Nanobody variants against a FlgD Ig-like domain-containing protein

The nanobody covers a patch of strands and loops where exposed aromatic rings and prolines lie among charged side chains. This surface belongs to a FlgD Ig-like domain-containing protein from unclassified Spirochaetota. All structures and binding outcomes here are computed, not measured.

Target: MKFRNKIILVLMLTLSQPLYALDMKSIVAYPVPFNPEKTKLIVDNPAASFGAHKVLLSIFDVNGDMVLKKTLSAFPVYWNGRNGGGRLVKPGLYIIKIEIDDDNGDYGKKIIRILVDY

Starting nanobody: QVQLVESGGGLVQAGGSLRLSCAASGFTLSNAIVRWYRQAPGKEREWVAAISPIGDSTYYADSVKGRFTISRDNAKNTVYLQMNSLKPEDTAVYYCNVVSAPSPDEEINYWGQGTQVTVSA

Computed backbone of the complex, before any changes:
């Protein structure tokens, strides 16, 4: 931090900040209840729909055991109701953790509970 | 034949209102999230609003919250964007987008061609 020239440069850098803040409020999962025999689960974030993102999708059962972990580059994200071994999960409650690292170094996390029912 | 057609755009003075429509043909919107985006000249496309498949949840960008209302009429296979208190900054092409998974093996992500909204000072 120094004089006017460095203040101007800092202002230019702050004015070049991302056009959009990372928005975790619009993250939605549907349908709930989720029937993997009829559809895929869609996890969407309309506010983050354009731009490169690092999206980490983690799915857990109610015991906290991991069902699936995937890294993706964009929303919407789809889940076919299968674990990492390709087997259809049992009906029940599941916990979806969405973690986003955007191109600006911002990080966000959201937890969504879903019901798998078939 | 699958189509999404936006309509209702036009020229309006600041403070005015417009209602945009997004009508689907060749598929049903009843199981889909529907989203509105806009793109001003020289800018990236930005999200405006979204509505859940049954319409029980609506979502808005902060820049339009309180001014815009998204709604759906599944019997008409149409989604609306009511835009009130329009500002020159709302000038853009508005796009409708539909996201759905109609079967375990199918993903839909359709875009309309857009409708121009111009808000004069």
């Amino acid at each position: 931090m120094k004089f006017r020239n460095k203040i101007i440069l800092v202002l230019m850098l702050t004015l070049s900040q991302p056009l959009y803040a990372l928005d975790m409020k619009s993250i939605v999962a549907y349908p709930v209840p989720f029937n993997p025999e009829k559809t895929k689960l869609i996890v969407d974030n309309p506010a983050a729909s354009f731009g490169a993102h690092k999206v980490l999708l983690s799915i857990f059962d109610v015991n906290g055991d991991m069902v699936l972990k995937k890294t993706l580059s964009a929303f919407p994200v789809y889940w076919n109701g299968r674990n990492g071994g390709g087997r259809l999960v049992k009906p029940g409650l599941y916990i979806i953790k969405i973690e986003i690292d955007d191109d600006n170094g911002d990080y966000g996390k959201k937890i969504i509970r879903i019901l798998v029912d078939y | 034949q699958v189509q999404l057609v936006e309509s209702g755009g036009g020229l309006v003075q600041a403070g005015g209102s417009l209602r945009l429509s997004c009508a689907a043909s060749g598929f049903t919107l009843s199981n889909a999230i529907v989203r509105w985006y806009r793109q001003a000249p020289g800018k990236e496309r930005e999200w405006v609003a979204a509505i859940s498949p049954i319409g029980d949840s609506t979502y808005y960008a902060d820049s339009v919250k309180g001014r815009f209302t998204i709604s759906r009429d599944n019997a008409k296979n149409t989604v609306y964007l009511q835009m009130n208190s329009l500002k020159p900054e709302d000038t853009a092409v508005y796009y409708c987008n539909v996201v759905s998974a109609p079967s375990p093996d199918e993903e839909i992500n359709y875009w309309g061609q857009g409708t121009q909204v111009t808000v004069s000072a």

Numbering runs sequentially along each chain, with no antibody scheme. In the binder's CDR1, Ile33 rests on target Tyr30 and Arg35 forms a salt bridge with target Asp44. CDR2 lies over target Val28, Tyr30 and Pro46, while CDR3 reaches the target's Glu37 to Lys40 loop. Framework residues cover target Pro46 and Phe50. Every swap is in the binder, and each variant is built on and compared with the parent, the best design so far.

Variant 1. Under Arg35Phe/Pro102Ala/Ser103Thr, predicted affinity goes down sharply, and no reliable pose emerges. Phenylalanine cannot replace arginine's salt bridge to target Asp44. That is the likeliest cost, since the two CDR3 residues only graze the target in the parent.

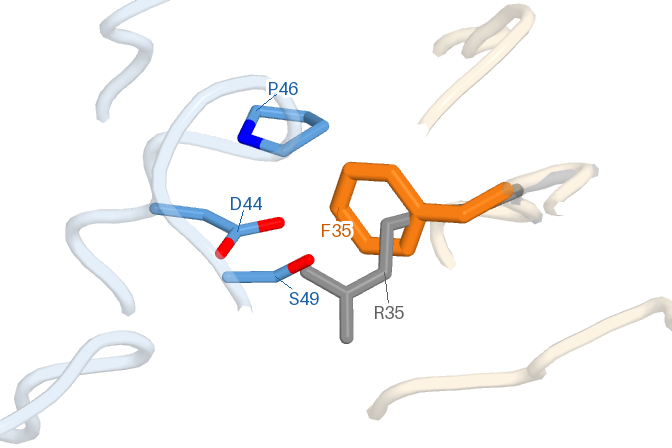
Arg35Phe on the parent's pose, with the old side chain gray, the new one orange, and target Asp44, Pro46 and Ser49 blue. These views use one predicted model apiece and draw its polar contacts as dashes; the text goes by what most predictions agree on, which may be fewer bonds.

Variant 2. Incorporating Ala50Tyr/Pro53Arg/Pro104Asn is expected to reduce affinity greatly, and the binder finds no dependable placement. In the parent, these compact residues sit against target Pro46, Tyr30 and the Glu37–Lys38 pair, respectively. Larger or more polar replacements may fit poorly.

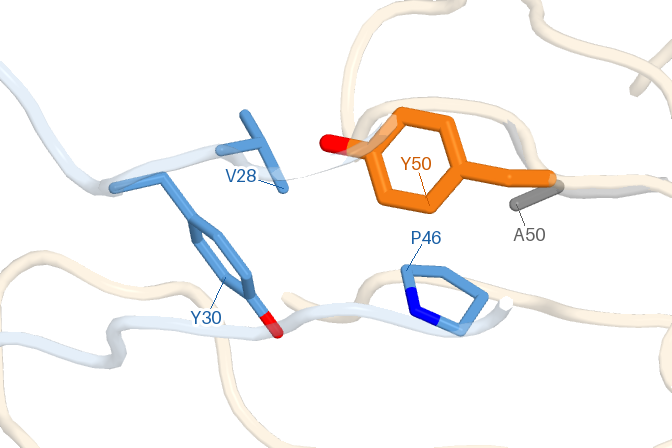
Ala50Tyr on the parent's pose, near target Val28, Tyr30 and Pro46.

Variant 3. Computed for Pro53Ala/Pro102Leu/Asp105Glu: weaker binding. Ala53 still meets target Tyr30, and both CDR3 positions stay peripheral. However, binder Ile33 loses its backbone hydrogen bond to that tyrosine, perhaps through a small loop adjustment.

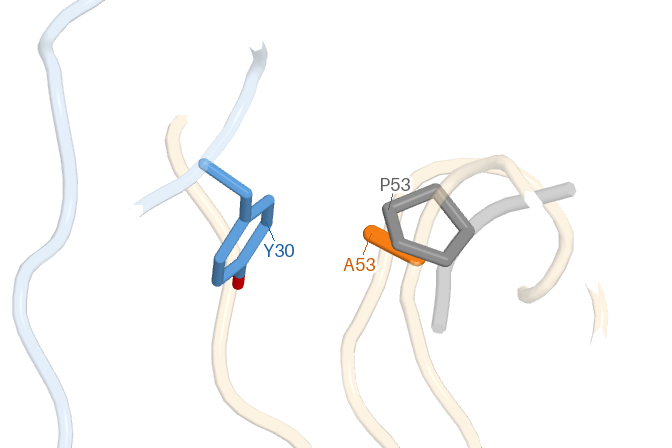
Pro53Ala beside target Tyr30.

Variant 4. Here is the prediction for Ile33Glu/Pro102Ile/Ser103Glu: binding is far down, with no trustworthy pose. Glu33 replaces a hydrophobic contact on target Tyr30 with a negative charge, which nearby target Asp44 may repel.

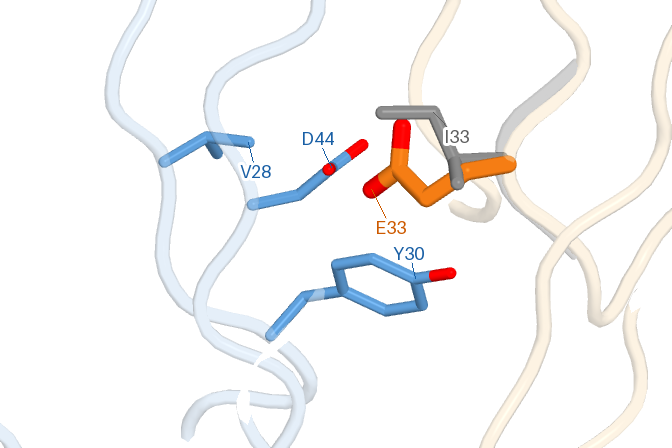
Ile33Glu on the parent's pose, with target Val28, Tyr30 and Asp44.

Variant 5. Under Ile33Met/Arg35Lys/Ile108Leu, modelled affinity goes up. Met33 gives up the backbone hydrogen bond but reaches target Val28 and Pro46 as well as Tyr30, so its longer, flexible chain may fill this patch better. Lys35 keeps the bridge to target Asp44, and Leu108 makes no lasting contact. This becomes the parent.

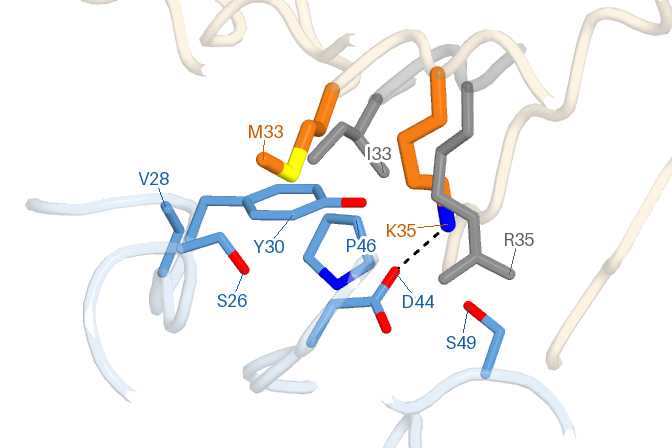
Ile33Met/Arg35Lys among target Val28, Tyr30, Asp44 and Pro46.

Variant 6. Incorporating Val99Gly/Pro104Val/Glu107Gln is predicted to reduce affinity severely, leaving the pose unresolved. Glycine removes the side chain lying on target Ile42, Pro76 and Tyr78, and glutamine removes the charge paired with target Lys40. Either loss could unseat CDR3.

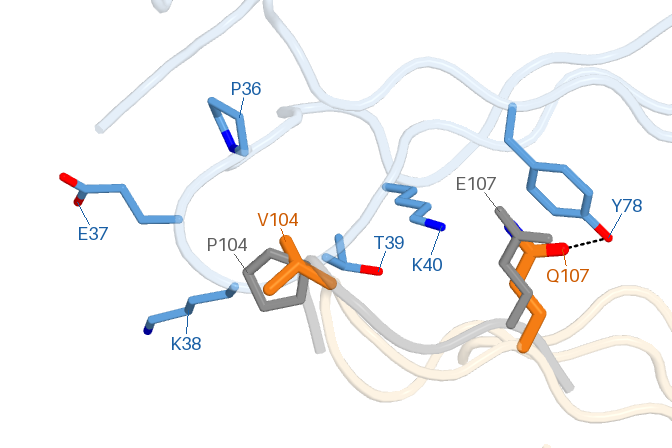
Pro104Val/Glu107Gln with target Glu37, Lys38, Lys40 and Tyr78.

Variant 7. Computed for Met33Gln/Tyr59Asp/Glu107Gln: much weaker binding, in a different pose. Asp59 loses tyrosine's contact with target Val28, and Gln107 leaves target Lys40 for the Leu72 to Pro76 stretch. Gln33 hydrogen-bonds to target Tyr30 and Asp44, but the new polar contacts apparently do not compensate.

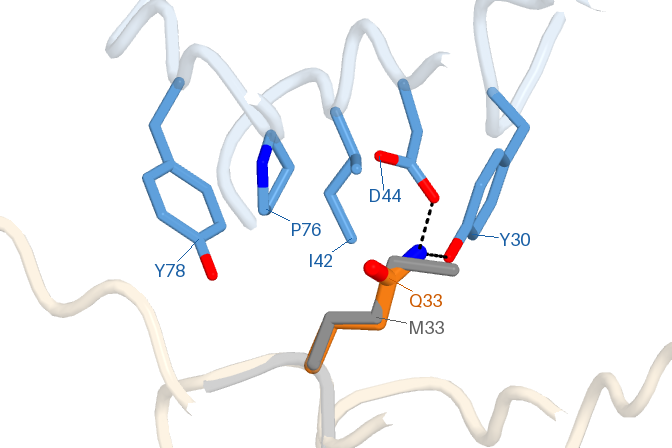
Met33Gln with the parent laid onto the new pose, near target Tyr30, Asp44, Pro76 and Tyr78.

Variant 8. The computed call for Ser52Val/Asp105Glu is that binding is up. In CDR2, Val52 settles on target Val28 and Tyr30, where serine had no stable contact, while Glu105 still only brushes target Lys40. The added hydrophobic packing plausibly outweighs contacts lost elsewhere with target Ser26 and Tyr78. Both swaps carry forward.

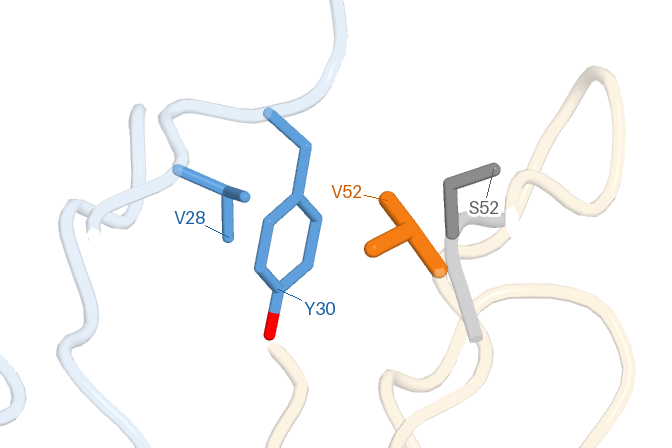
Ser52Val beside target Val28 and Tyr30.

Variant 9. Under Lys35Met/Ala101Phe/Pro102Trp, predicted affinity drops steeply, and no convincing pose forms. Methionine cannot pair with the charge of target Asp44. Phenylalanine may also crowd the spot where the small Ala101 hydrogen-bonds through its backbone to target Thr39.

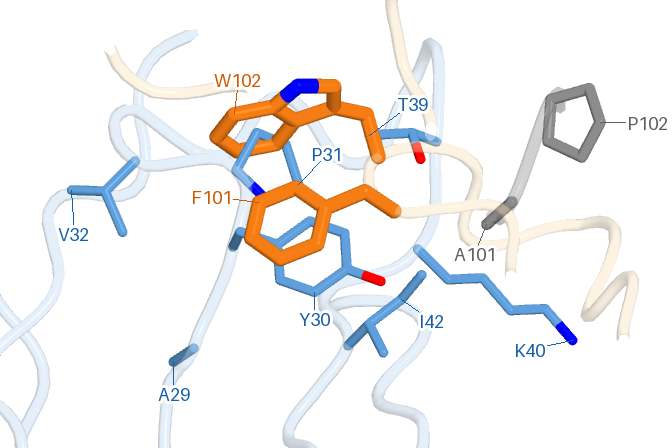
Ala101Phe/Pro102Trp on the parent's pose, near target Tyr30, Thr39, Lys40 and Ile42.

Variant 10. Incorporating Met33Ile/Lys35Arg/Pro53Ala is expected to reduce affinity. Of methionine's partners, Ile33 keeps only target Tyr30, and Ala53 lets go of that ring. Arg35 preserves the salt bridge, so thinner packing is the likelier cause.

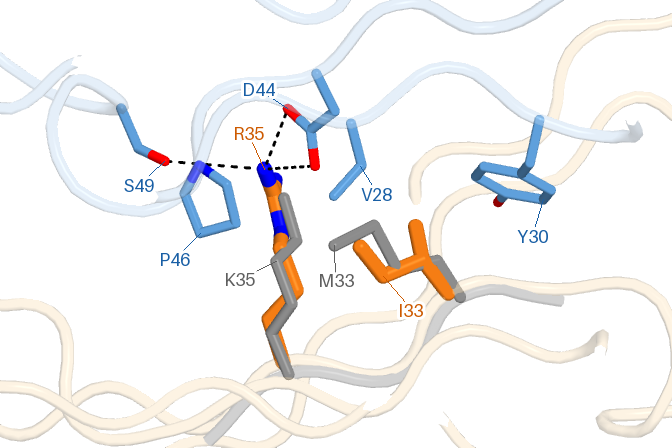
Met33Ile/Lys35Arg with target Val28, Tyr30, Asp44 and Pro46.

Variant 11. Computed for Lys35Gly/Tyr59Gly/Ser103Gln: far weaker binding. The glycines remove the bridge to target Asp44 and the packing on target Val28. Probably for want of these anchors, the binder relocates, with Gly35 merely skimming target Leu93 and Gln103 unengaged.

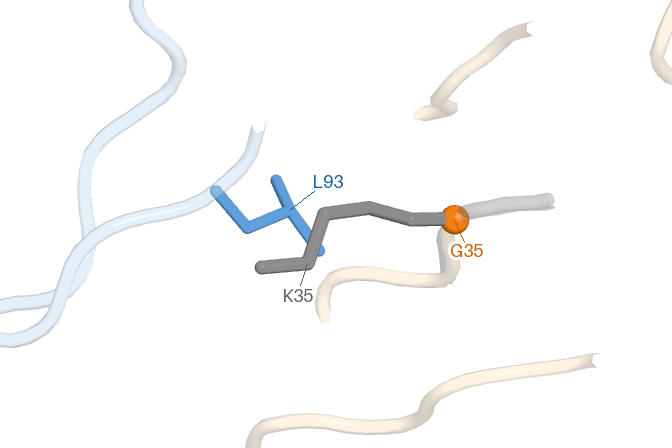
Lys35Gly with the parent laid onto the new pose, near target Leu93.

Variant 12. Here is the prediction for Lys35Arg/Pro53Val/Pro104Ile: binding is up. Ile104 adds target Thr39 to proline's contacts with target Glu37 and Lys38, and Arg35 keeps the salt bridge. Binder Asn31 now meets target Pro31 and hydrogen-bonds to target Thr39 and the Lys40 backbone. This fuller hold on the loop may offset several losses: Val53 leaves target Tyr30, binder Val99 drops its hydrogen bond there, and binder Met33 covers less surface. All three swaps enter the parent.

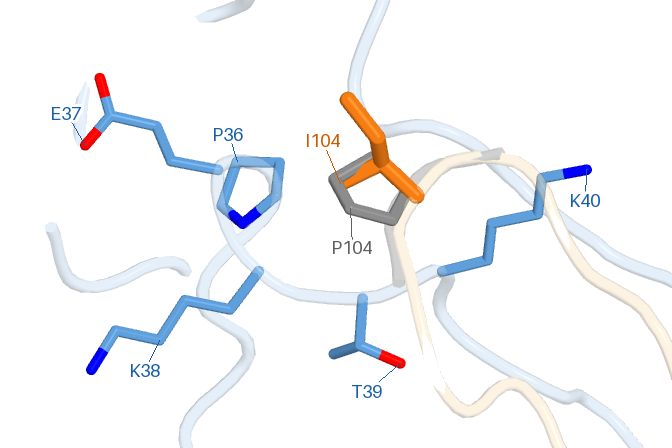
Pro104Ile along target Pro36 to Lys40.

Variant 13. Under Met33Ile/Asp56Gly/Ile104Pro, modelled affinity goes down. Ile33 loses target Pro46 and Pro104 loses target Thr39, while position 56 in CDR2 stays out of contact. The two reversions probably cost useful packing.

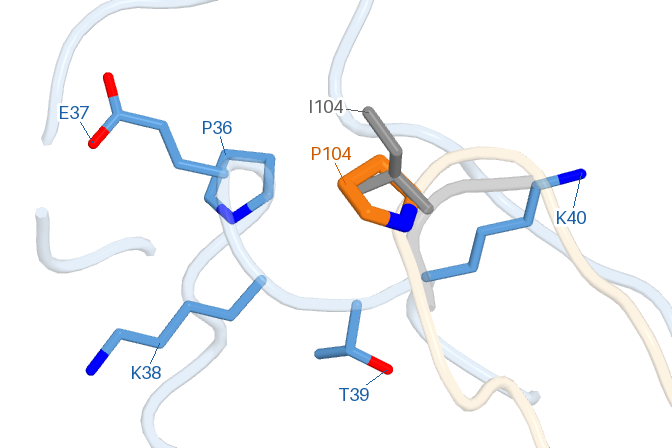
Ile104Pro along target Pro36 to Lys40.

Variant 14. Incorporating Arg35Phe/Ser103Thr/Ile104Arg is predicted to cut affinity heavily, with no credible pose. Target Asp44 again loses its partner, and Arg104 would bring positive charge toward target Lys38 and Lys40. Both may contribute.

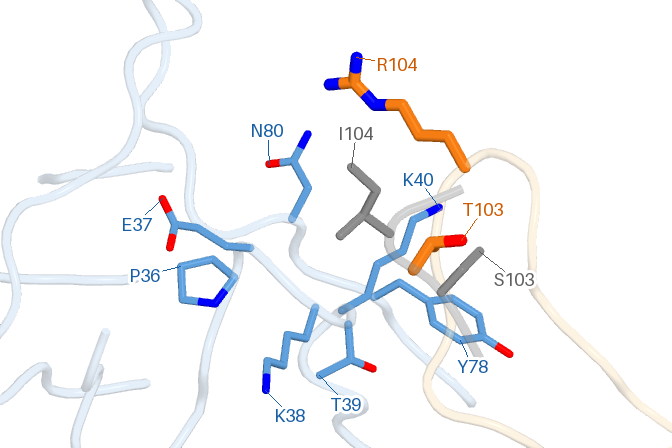
Ser103Thr/Ile104Arg on the parent's pose, near target Pro36 to Lys40, Tyr78 and Asn80.

Variant 15. Computed for Ile104Trp/Glu107Arg/Leu108Ile: much weaker binding. Arg107 stays on target Tyr78 but turns the salt bridge with target Lys40 into a likely repulsion. Trp104 makes a backbone hydrogen bond to that lysine but moves its packing to target Asn80 and Arg82. Ile108 sits clear of the target.

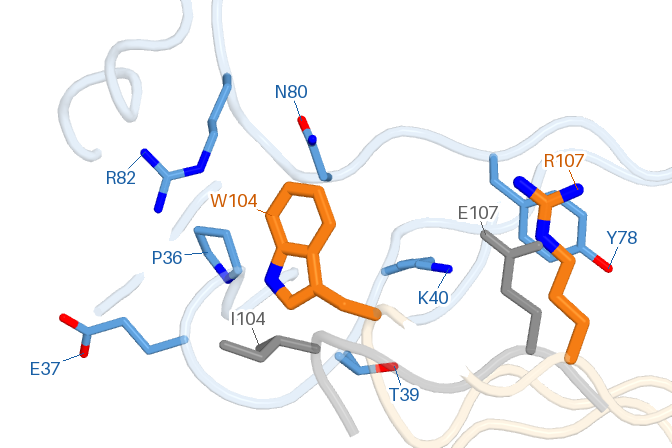
Ile104Trp/Glu107Arg with target Lys40, Tyr78, Asn80 and Arg82.

Variant 16. The computed call for Ala32Asp/Ile54Pro is that binding is down. Asp32, like alanine, hardly reaches target Tyr30. Pro54 gives up isoleucine's contact with target Pro31, and binder Asn31 loses its hydrogen bonds. Contacts regained on target Val28 and Tyr30 seem insufficient to cover this.

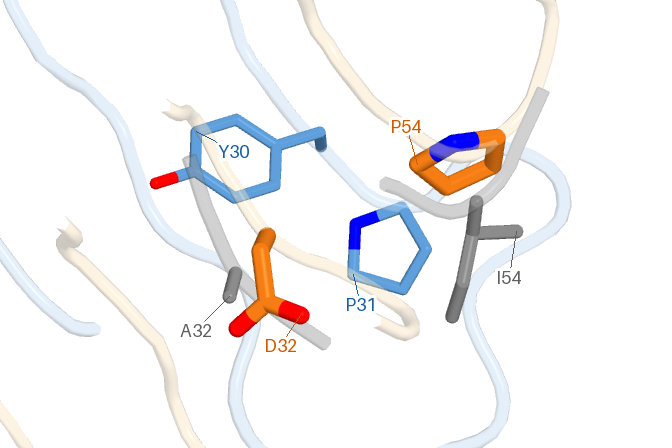
Ala32Asp/Ile54Pro beside target Tyr30 and Pro31.

Variant 17. Under Val52Gly/Tyr59Val/Ile104Lys, predicted affinity falls sharply. The smaller CDR2 residues no longer reach target Tyr30 and Val28, and binder Asn31 disengages. Lys104 gains a backbone-to-backbone hydrogen bond with target Lys38, apparently a poor trade for those losses.

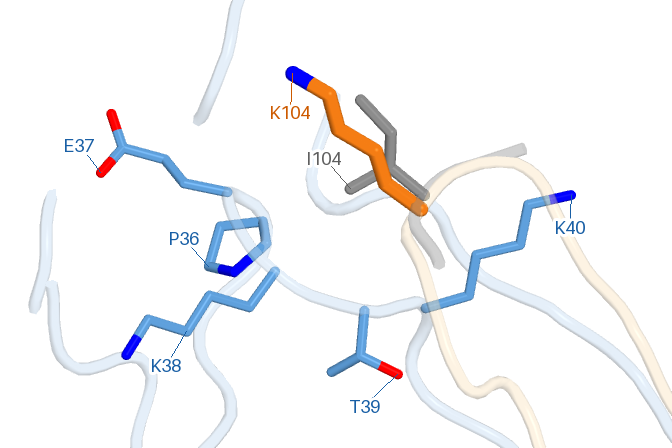
Ile104Lys along target Pro36 to Lys40.

Variant 18. Incorporating Ile54Met/Glu107Asp/Leu108Pro is expected to reduce affinity greatly, and the pose shifts. Asp107 keeps the negative charge but loses the bridge to target Lys40, suggesting that reach matters too. Pro108 leans on target Tyr78, while binder Met54 and Asn31 both leave target Pro31.

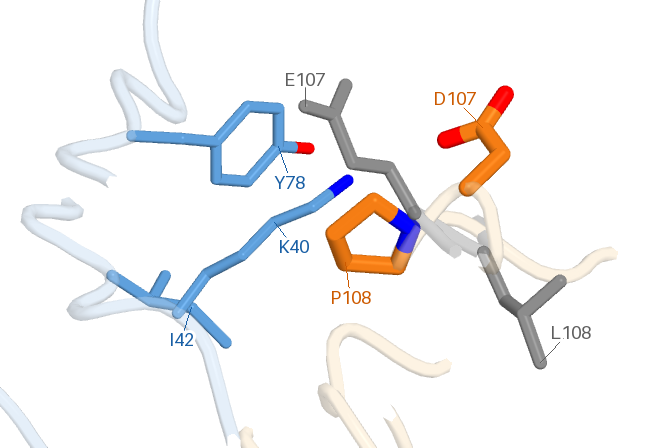
Glu107Asp/Leu108Pro with target Lys40, Ile42 and Tyr78.

Variant 19. Computed for Ile54Trp/Ser100Tyr/Ile104Asn: far weaker binding. Trp54 retains target Pro31, but Tyr100 finds no partner, and binder Asn104 and Asn31 both release the target's Glu37 to Lys40 loop. That probably outweighs new CDR3 contacts with target Tyr78 and the Lys40 backbone.

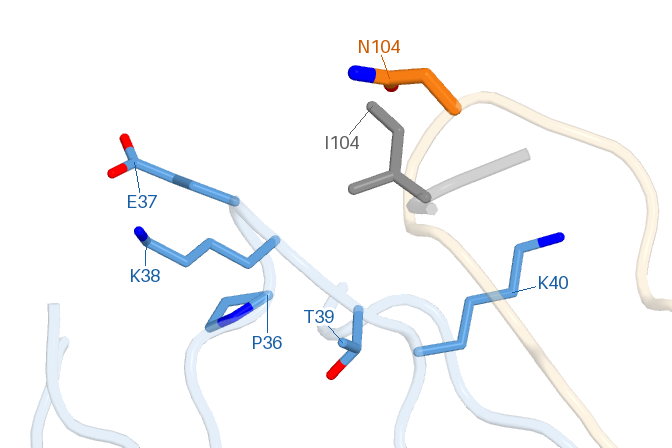
Ile104Asn along target Pro36 to Lys40.

The best design overall is variant 12, predicted to bind far better than the start and modelled with a confident interface. It carries Ile33Met/Ser52Val/Pro53Val/Pro104Ile/Asp105Glu/Ile108Leu, with position 35 back at arginine.

Final nanobody: QVQLVESGGGLVQAGGSLRLSCAASGFTLSNAMVRWYRQAPGKEREWVAAIVVIGDSTYYADSVKGRFTISRDNAKNTVYLQMNSLKPEDTAVYYCNVVSAPSIEEELNYWGQGTQVTVSA

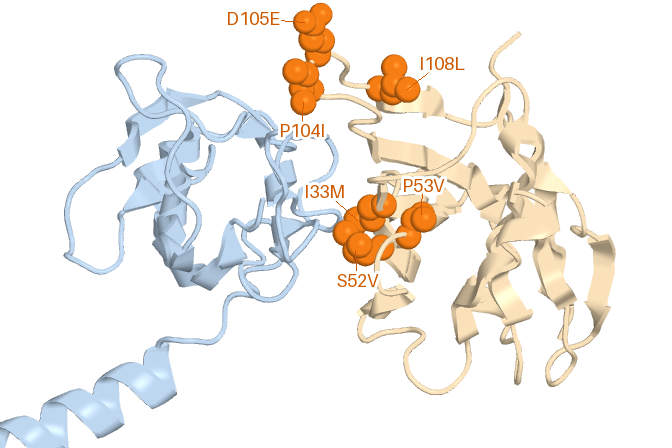
The final complex, with the target pale blue, the binder pale orange and side chains that differ from the start as orange spheres.

Because swaps always come in groups, single-position preferences are inferences. The predictions favor two charged anchors on the binder: arginine or lysine at 35 for target Asp44, and glutamate at 107 for target Lys40. Around these they favor medium-sized hydrophobic side chains, with Met33 and Val52 on target Tyr30, Ile54 on target Pro31, Val99 on target Ile42 and Pro76, and Ile104 along target Glu37 to Thr39.

The favored binder also keeps Tyr59 on target Val28, plus Asn31 and a small Ala101 hydrogen-bonded to target Thr39. Its framework residues Tyr37, Arg45, Trp47 and Trp111 cover target Pro46 and Phe50, though no variant tests them. The predictions argue against removing either anchor's charge, shortening Glu107, putting polar residues at 33 or 104, adding bulk at 50 or 101, and trimming packing side chains to glycine.